Researcher: The surface this nanobody covers is a stretch of strands with neighbouring helices and loops on base plate wedge protein 53 from Microbulbifer.

The target sequence is: MDEDFAPRESDLSQTYREGDVTVQIDIYEDGEGGWLLEIVDENNNSTVWEDSFDTEQEALDEALDALREEGIAAFVGPVQEADEHW

The starting nanobody is: ELQLVESGGGLVQAGGSLTVSCAASGSGFALYTMGWSRQAPGKERELVAKITPSGTTNYADTVKGRFTISRDNAKNTLYLQMNSLKPEDTAMYYCAARKRRASYSEDTMYWGQGTQVTVSG

Predicted starting complex, target first:
């Protein structure tokens, strides 16, 4: 029984940089033998994939493919909506 | 869709401690960035703390070192442990959940109804 929430993060998690913009590729256990993928911008806006991956390498490959295909700006959300300060 | 219900608010003396909880119902809790915001009378709502799906936390400067946000994805529950409470922490505390899917157009946010925390000196 896990007493603290601290999902095991993959060693494949890494910072991705394009120009002056960086995001964090976070790959972590789903608790059922699979891996979840998240891209987090500098303001901790999180973009998620809803389905887990069988391996951490598959998660990393998807993250890199998405970043290369869409560009890093697609994963930088609005810096907090004006009304929510989130 | 995610529905959020806060609990645990109450009256506490300055210097005391209190835990507020947020129970989520619906699907996909583990994919949401969860957070606590608060609103005192006559003031704008402000972010207190947030925690991403992978566990990365952020805190307002005014609560750093005193408050701890945590989540239990197995129980679909978000927590805020508040220590060393001050009268200025008096506010309605709201649970919020936000999910941005890899499709940019799929940014979704939900709010709870709030739980009142009152700190008396």

Modeller: The structures and binding effects here all come from prediction, not measurement. Numbering runs sequentially along each chain, with no antibody scheme. Every swap is made in the binder and compared with the baseline, the best design so far.

Researcher: Does A to Y at position 102, in CDR3, reduce binding to the target?

Modeller: No, it increases predicted binding, and Y102 joins the baseline. Alanine makes a backbone hydrogen bond with target V48 and rests against W49. Tyrosine keeps both, reaches the target's helical residues A66, E70 and F75, and hydrogen-bonds to E70. The ring probably helps by covering surface that a methyl group cannot reach.

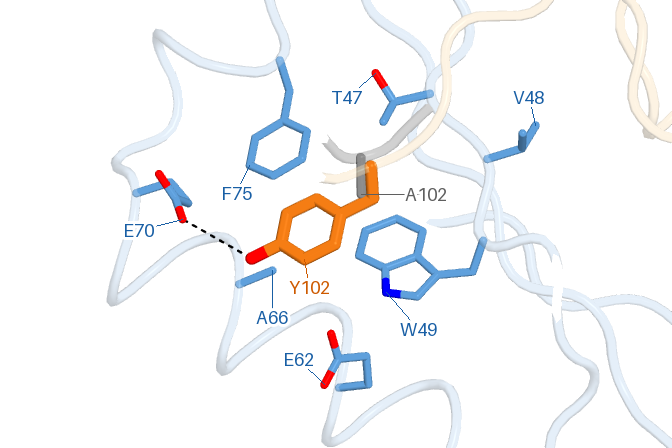
A to Y at position 102, with the old side chain gray, the new one orange, and target residues including W49, E70 and F75 blue. In every panel, a dashed line is a polar contact in that particular model; some don't hold up in repeat predictions, and the text doesn't count them.

Researcher: Rank K to S at position 50, in CDR2, against the baseline: which binds more strongly?

Modeller: Neither; they look equivalent in the predictions, so binder K50 stays. Lysine hydrogen-bonds to the backbone of target N43 and N44, while serine touches target W86 instead. The trade appears even.

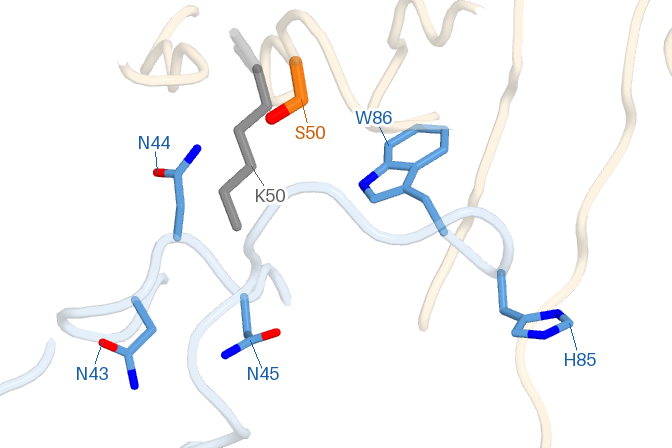
K to S at position 50, near target N43, N44 and W86.

Researcher: Tell me whether the variant with T to S at position 33, in CDR1, gains or loses affinity.

Modeller: Neither; predicted affinity is about unchanged, and T33 remains. Both side chains sit against target W86, which suggests threonine's methyl group is dispensable.

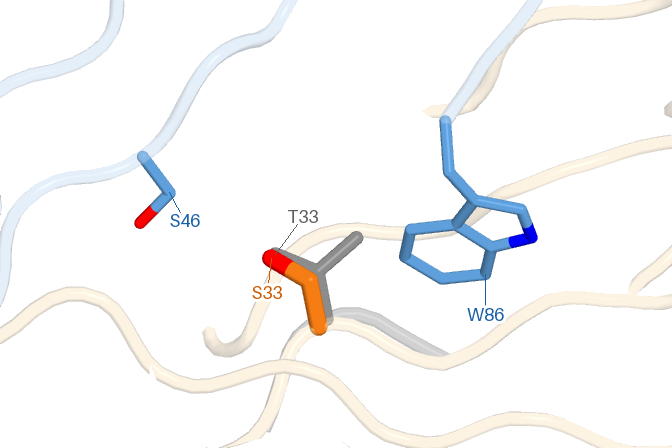
T to S at position 33, beside target S46 and W86.

Researcher: Would P to I at position 53, in CDR2, be a gain or a loss for binding?

Modeller: A large predicted loss, so P53 stays. Proline lies against target E38, whereas the isoleucine variant has no reliable bound structure to inspect. Proline's compact, rigid ring may hold CDR2 in a shape that fits.

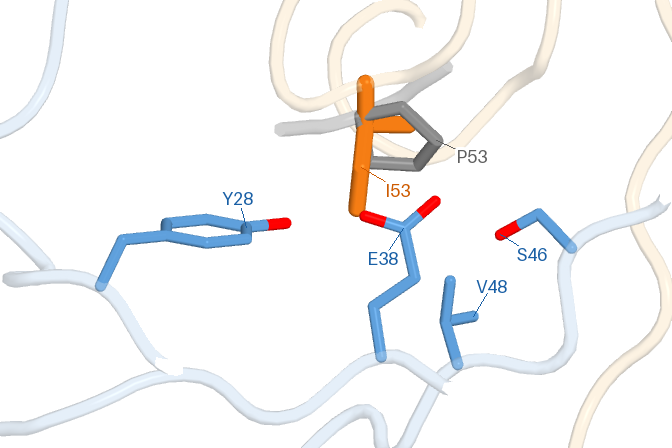
P to I at position 53, with target Y28, E38, S46 and V48.

Researcher: Would N to E at position 58, in CDR2, hurt how this binder sticks?

Modeller: No, no real effect is expected, and N58 is kept. Asparagine only grazes target N44 in the baseline, and glutamate hydrogen-bonds to it. Such a bond may do little more than replace one with water.

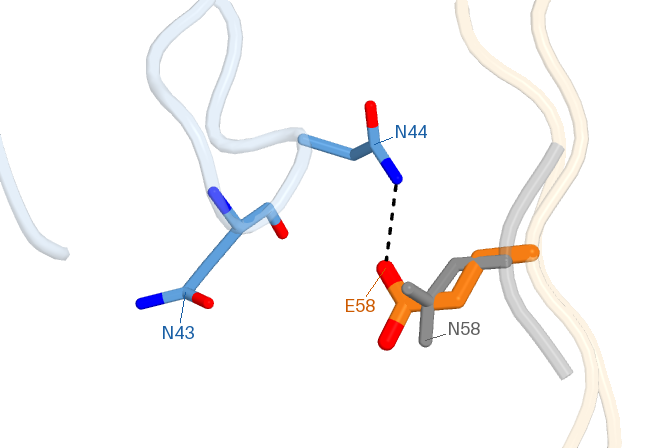
N to E at position 58, near target N43 and N44.

Researcher: True or false: with T to R at position 52, in CDR2, the nanobody no longer binds as well as the baseline.

Modeller: True, it is predicted to bind less well, so T52 stays. Threonine lightly brushes target E38, V40, N44 and S46. The arginine variant cannot be placed with confidence; its long side chain may lack room, despite the acidic neighbour.

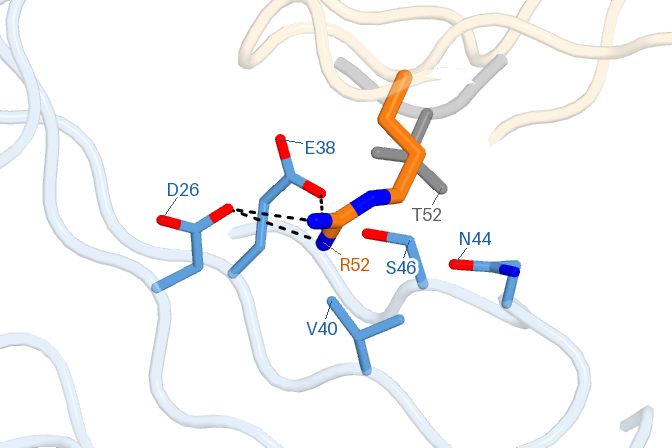
T to R at position 52, among target E38, V40, N44 and S46.

Researcher: Does T to E at position 33 reduce binding?

Modeller: Yes, predicted binding falls sharply, and the swap is dropped. Threonine touches target W86, but with glutamate the bound arrangement is uncertain. Since serine is tolerated, added length or charge is a plausible cause.

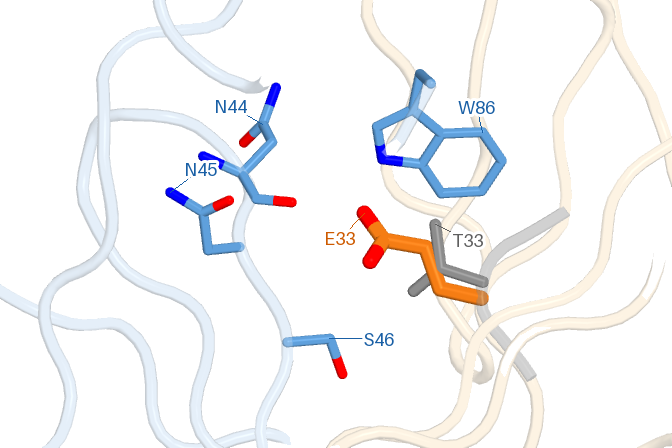
T to E at position 33, with target N44, N45, S46 and W86.

Researcher: Which binds more strongly, the baseline or the variant with S to K at position 54, in CDR2?

Modeller: The variant is predicted to be stronger, and K54 is carried forward with Y102. Serine hydrogen-bonds to target D26 and E38. Lysine gives up the side-chain bond to E38 but forms salt bridges with target E9 and D26, keeping the contact with Y28 and the backbone bond to E38. A long, positive side chain seems well matched to this acidic cluster.

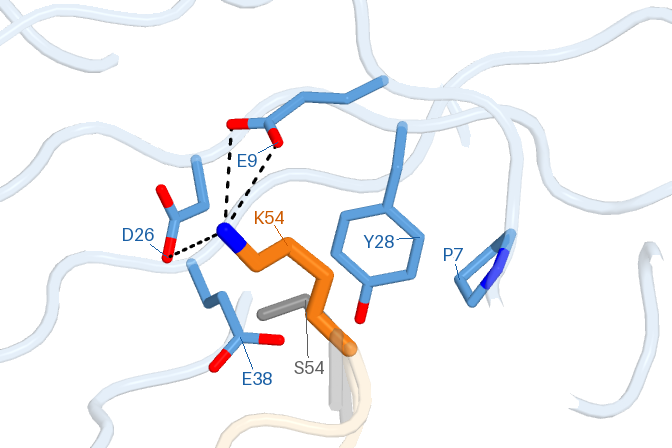
S to K at position 54, with target E9, D26, Y28 and E38.

Researcher: Does the variant with T to V at position 33 gain or lose affinity?

Modeller: It loses predicted affinity, so T33 remains. Valine still meets target W86, although binder W111 loses its contact with that residue. Valine is about threonine's size but lacks the hydroxyl that serine retains, so the hydroxyl may matter. The contacts do not show how.

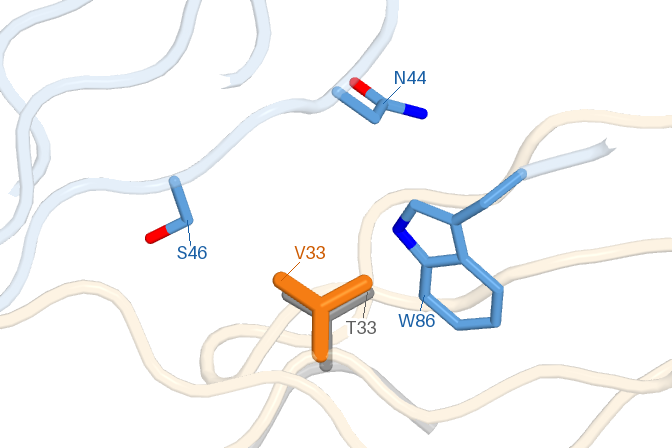
T to V at position 33, beside target N44, S46 and W86.

Researcher: Would L to K at position 31, in CDR1, be a gain or a loss?

Modeller: A loss in modelled binding, and L31 stays. Leucine rests on target E50, while lysine hydrogen-bonds to its backbone without forming a salt bridge. Elsewhere, binder S37 and R45 gain hydrogen bonds to the backbone of the target's tail. The lost packing may outweigh these additions.

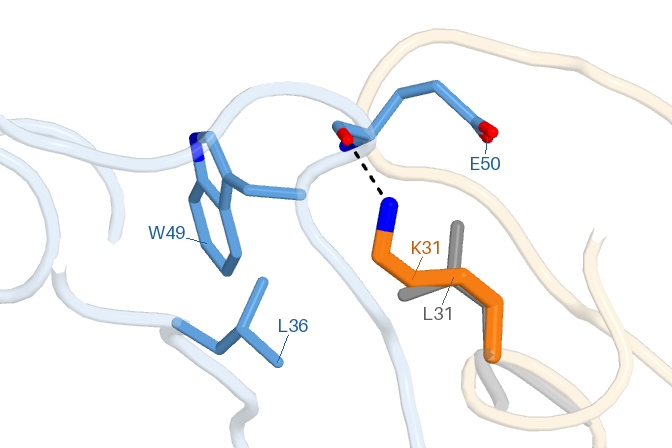
L to K at position 31, near target L36, W49 and E50.

Researcher: With K54 now next door, would P to I at position 53 hurt binding?

Modeller: Yes, it is predicted to hurt badly again, so proline is retained, along with its contact with target E38. The variant again gives no trustworthy complex. The preference for proline seems to hold with either neighbour.

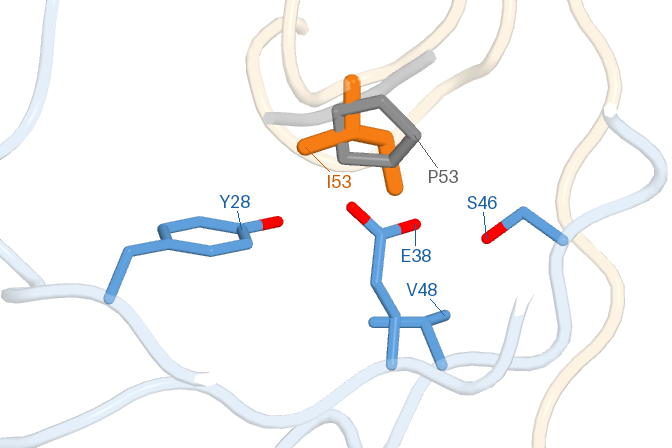
P to I at position 53, shown with target Y28, E38, S46 and V48.

Researcher: True or false: with R to Y at position 100, in CDR3, binding falls short of the baseline.

Modeller: True, predicted binding is far weaker, and R100 stays. Arginine pairs backbone to backbone with target V48, contacts T47 and V79, and hydrogen-bonds to T47 and the backbones of A74 and G77. The variant's placement is unreliable, but tyrosine's single hydroxyl probably cannot replace arginine's spread of hydrogen-bond donors.

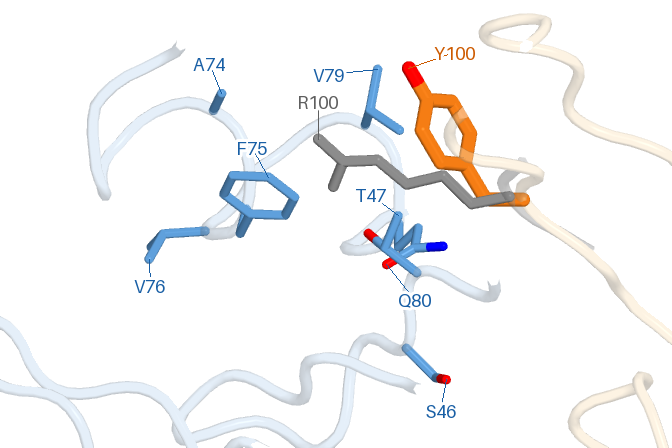
R to Y at position 100, with target T47, A74 and V79.

Researcher: Does R to S at position 101, in CDR3, reduce binding?

Modeller: No, it greatly increases predicted binding, and S101 enters the baseline. Arginine forms a salt bridge with target E50. Serine hydrogen-bonds to it instead, while binder S103 and Y104 gain contact with that same glutamate, S103 also bonding to its backbone. The smaller side chain may let the loop settle closer, which could be worth more than the charge pair.

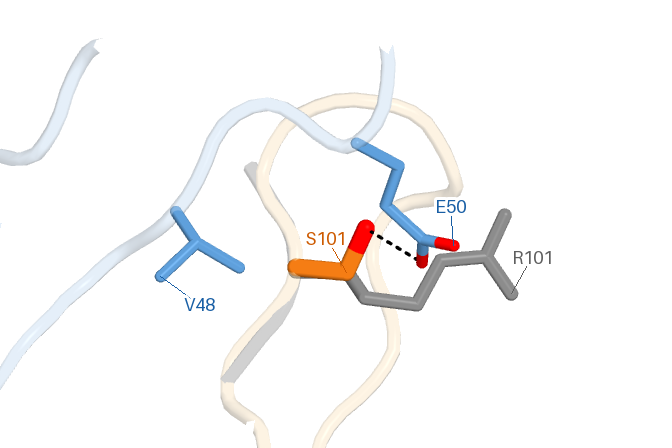
R to S at position 101, beside target V48 and E50.

Researcher: How does R to I at position 98, in CDR3, rank against this baseline?

Modeller: They are about level in the predictions, so R98 remains. Both residues touch target W86, and isoleucine adds H85. Binder S37 and R45 gain bonds to the W86 backbone and binder T52 meets target S46, but binder M109 loses W86. The rearrangement brings no evident benefit.

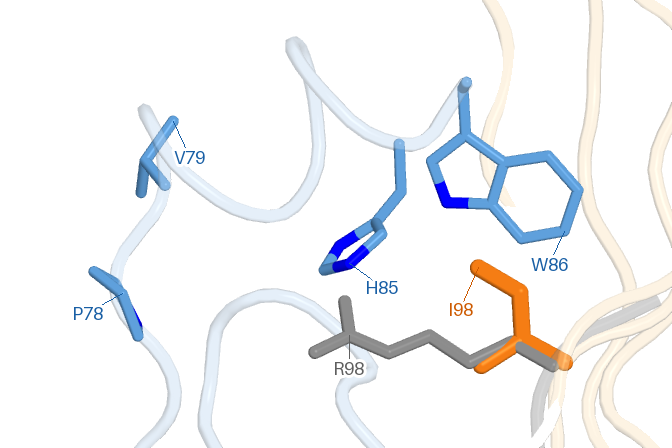
R to I at position 98, with target P78, V79, H85 and W86.

Researcher: Tell me whether Y to F at position 102 gains or loses affinity.

Modeller: Neither; computed affinity holds, and Y102 stays. Phenylalanine keeps the backbone bond with target V48 and the packing against W49, A66, E70 and F75, losing only the hydrogen bond to E70. That points to the ring as the main source of tyrosine's advantage over alanine.

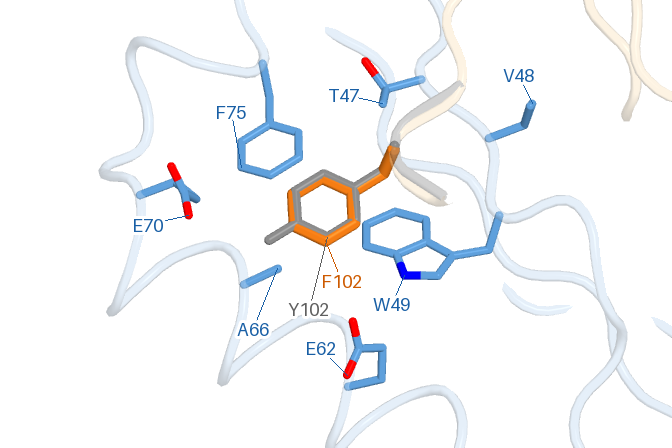
Y to F at position 102, among target W49, A66, E70 and F75.

Researcher: Would L to Y at position 31 be a gain or a loss?

Modeller: Neither one, as modelled, so L31 is kept. Tyrosine lies against target E50 and bonds to its backbone, while binder K99 and S103 lose packing with target V48 and E50, respectively. Unlike lysine, tyrosine preserves the packing at position 31, which may be why it is tolerated.

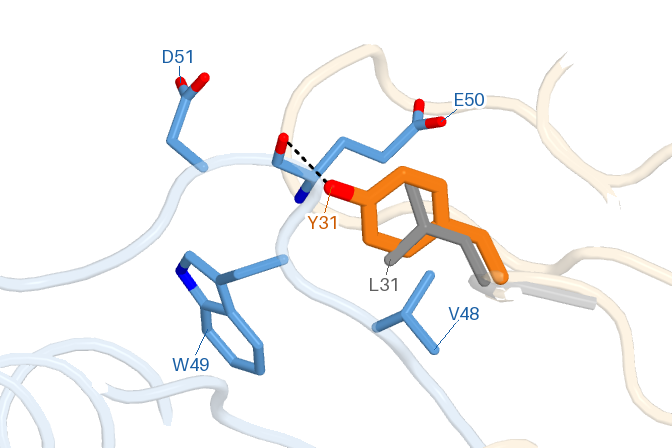
L to Y at position 31, near target V48, W49, E50 and D51.

Researcher: Would T to H at position 56, in CDR2, hurt how the binder sticks?

Modeller: No, little effect is predicted, and T56 remains. Threonine skims target N44; histidine hydrogen-bonds to target D26 and touches V40. Binder T52 also settles against target N44 and S46. The contacts do not explain why this brings no gain.

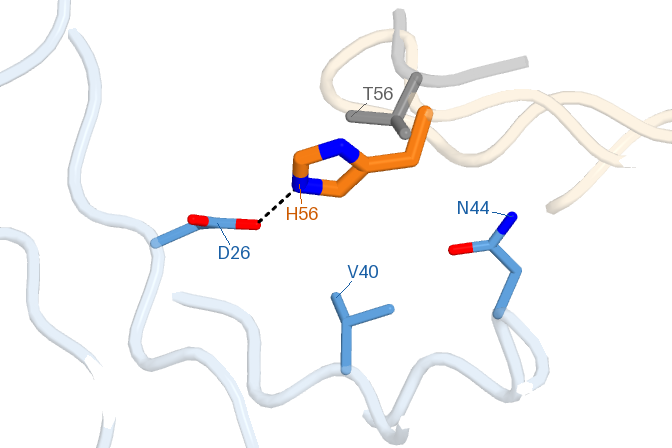
T to H at position 56, with target D26, V40 and N44.

Researcher: True or false: with T to Q at position 57, in CDR2, the nanobody binds less well than the baseline.

Modeller: False; it is expected to bind about as well, and T57 stays. A glancing contact with target N44 becomes a hydrogen bond from the binder's backbone. Binder K50 also bonds to target N45, and binder T52 meets N44. As at position 58, extra polar contacts here seem to count for little.

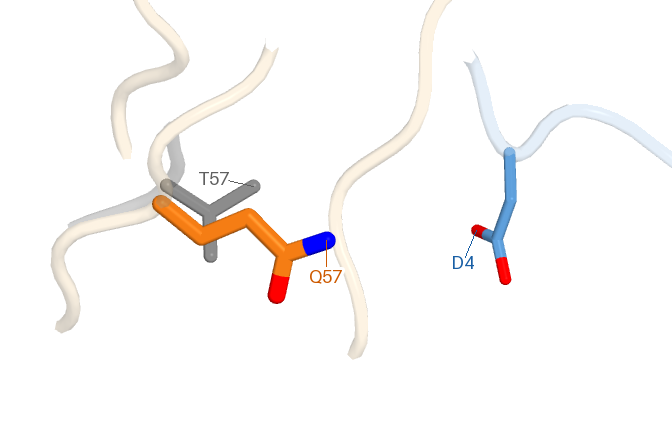
T to Q at position 57, with target D4.

Researcher: Does T to R at position 33 reduce binding?

Modeller: Yes, it greatly reduces predicted binding, so T33 stays. Arginine keeps the contact with target W86 and adds hydrogen bonds to N45 and the N44 backbone, while binder T52 replaces binder K50 against N44. Those contacts do not account for so large a drop, though crowding or a partly buried charge would fit the glutamate result too.

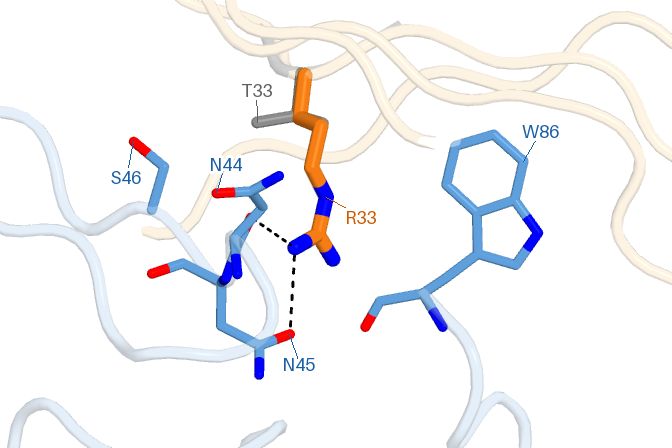
T to R at position 33, with target N44, N45, S46 and W86.

Researcher: Which design is best overall?

Modeller: The one combining A to Y at position 102, S to K at position 54 and R to S at position 101. It is predicted to bind far better than the start, and its interface is modelled with confidence.

Its sequence is: ELQLVESGGGLVQAGGSLTVSCAASGSGFALYTMGWSRQAPGKERELVAKITPKGTTNYADTVKGRFTISRDNAKNTLYLQMNSLKPEDTAMYYCAARKRSYSYSEDTMYWGQGTQVTVSG

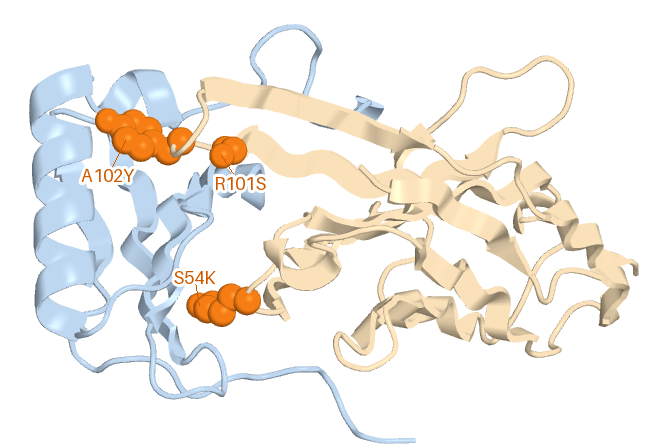
The whole final complex, with the target pale blue, the binder pale orange, and the changed side chains K54, S101 and Y102 as orange spheres.

Researcher: What does this target want from a binder?

Modeller: The predictions favor a CDR3 whose backbone pairs with target V48, with arginine at position 100 for its hydrogen bonds, a small serine at 101 beside target E50, and an aromatic ring, Y or F, at 102 against target W49 and the helical surface. In CDR2 they favor proline at 53 and lysine at 54, reaching target E9 and D26. In CDR1 they favor a small hydroxyl-bearing residue at 33 beside target W86, and leucine or tyrosine at 31. Binder positions 50, 56, 57, 58 and 98 tolerate the swaps tried without improving.

They argue against valine or long charged residues at 33, isoleucine at 53 and tyrosine at 100. And although the target is acidic, positive charge needs the right location: it is favored at binder positions 54 and 100, but the positive side chains tried at 31, 33, 52 and 101 all weaken predicted binding.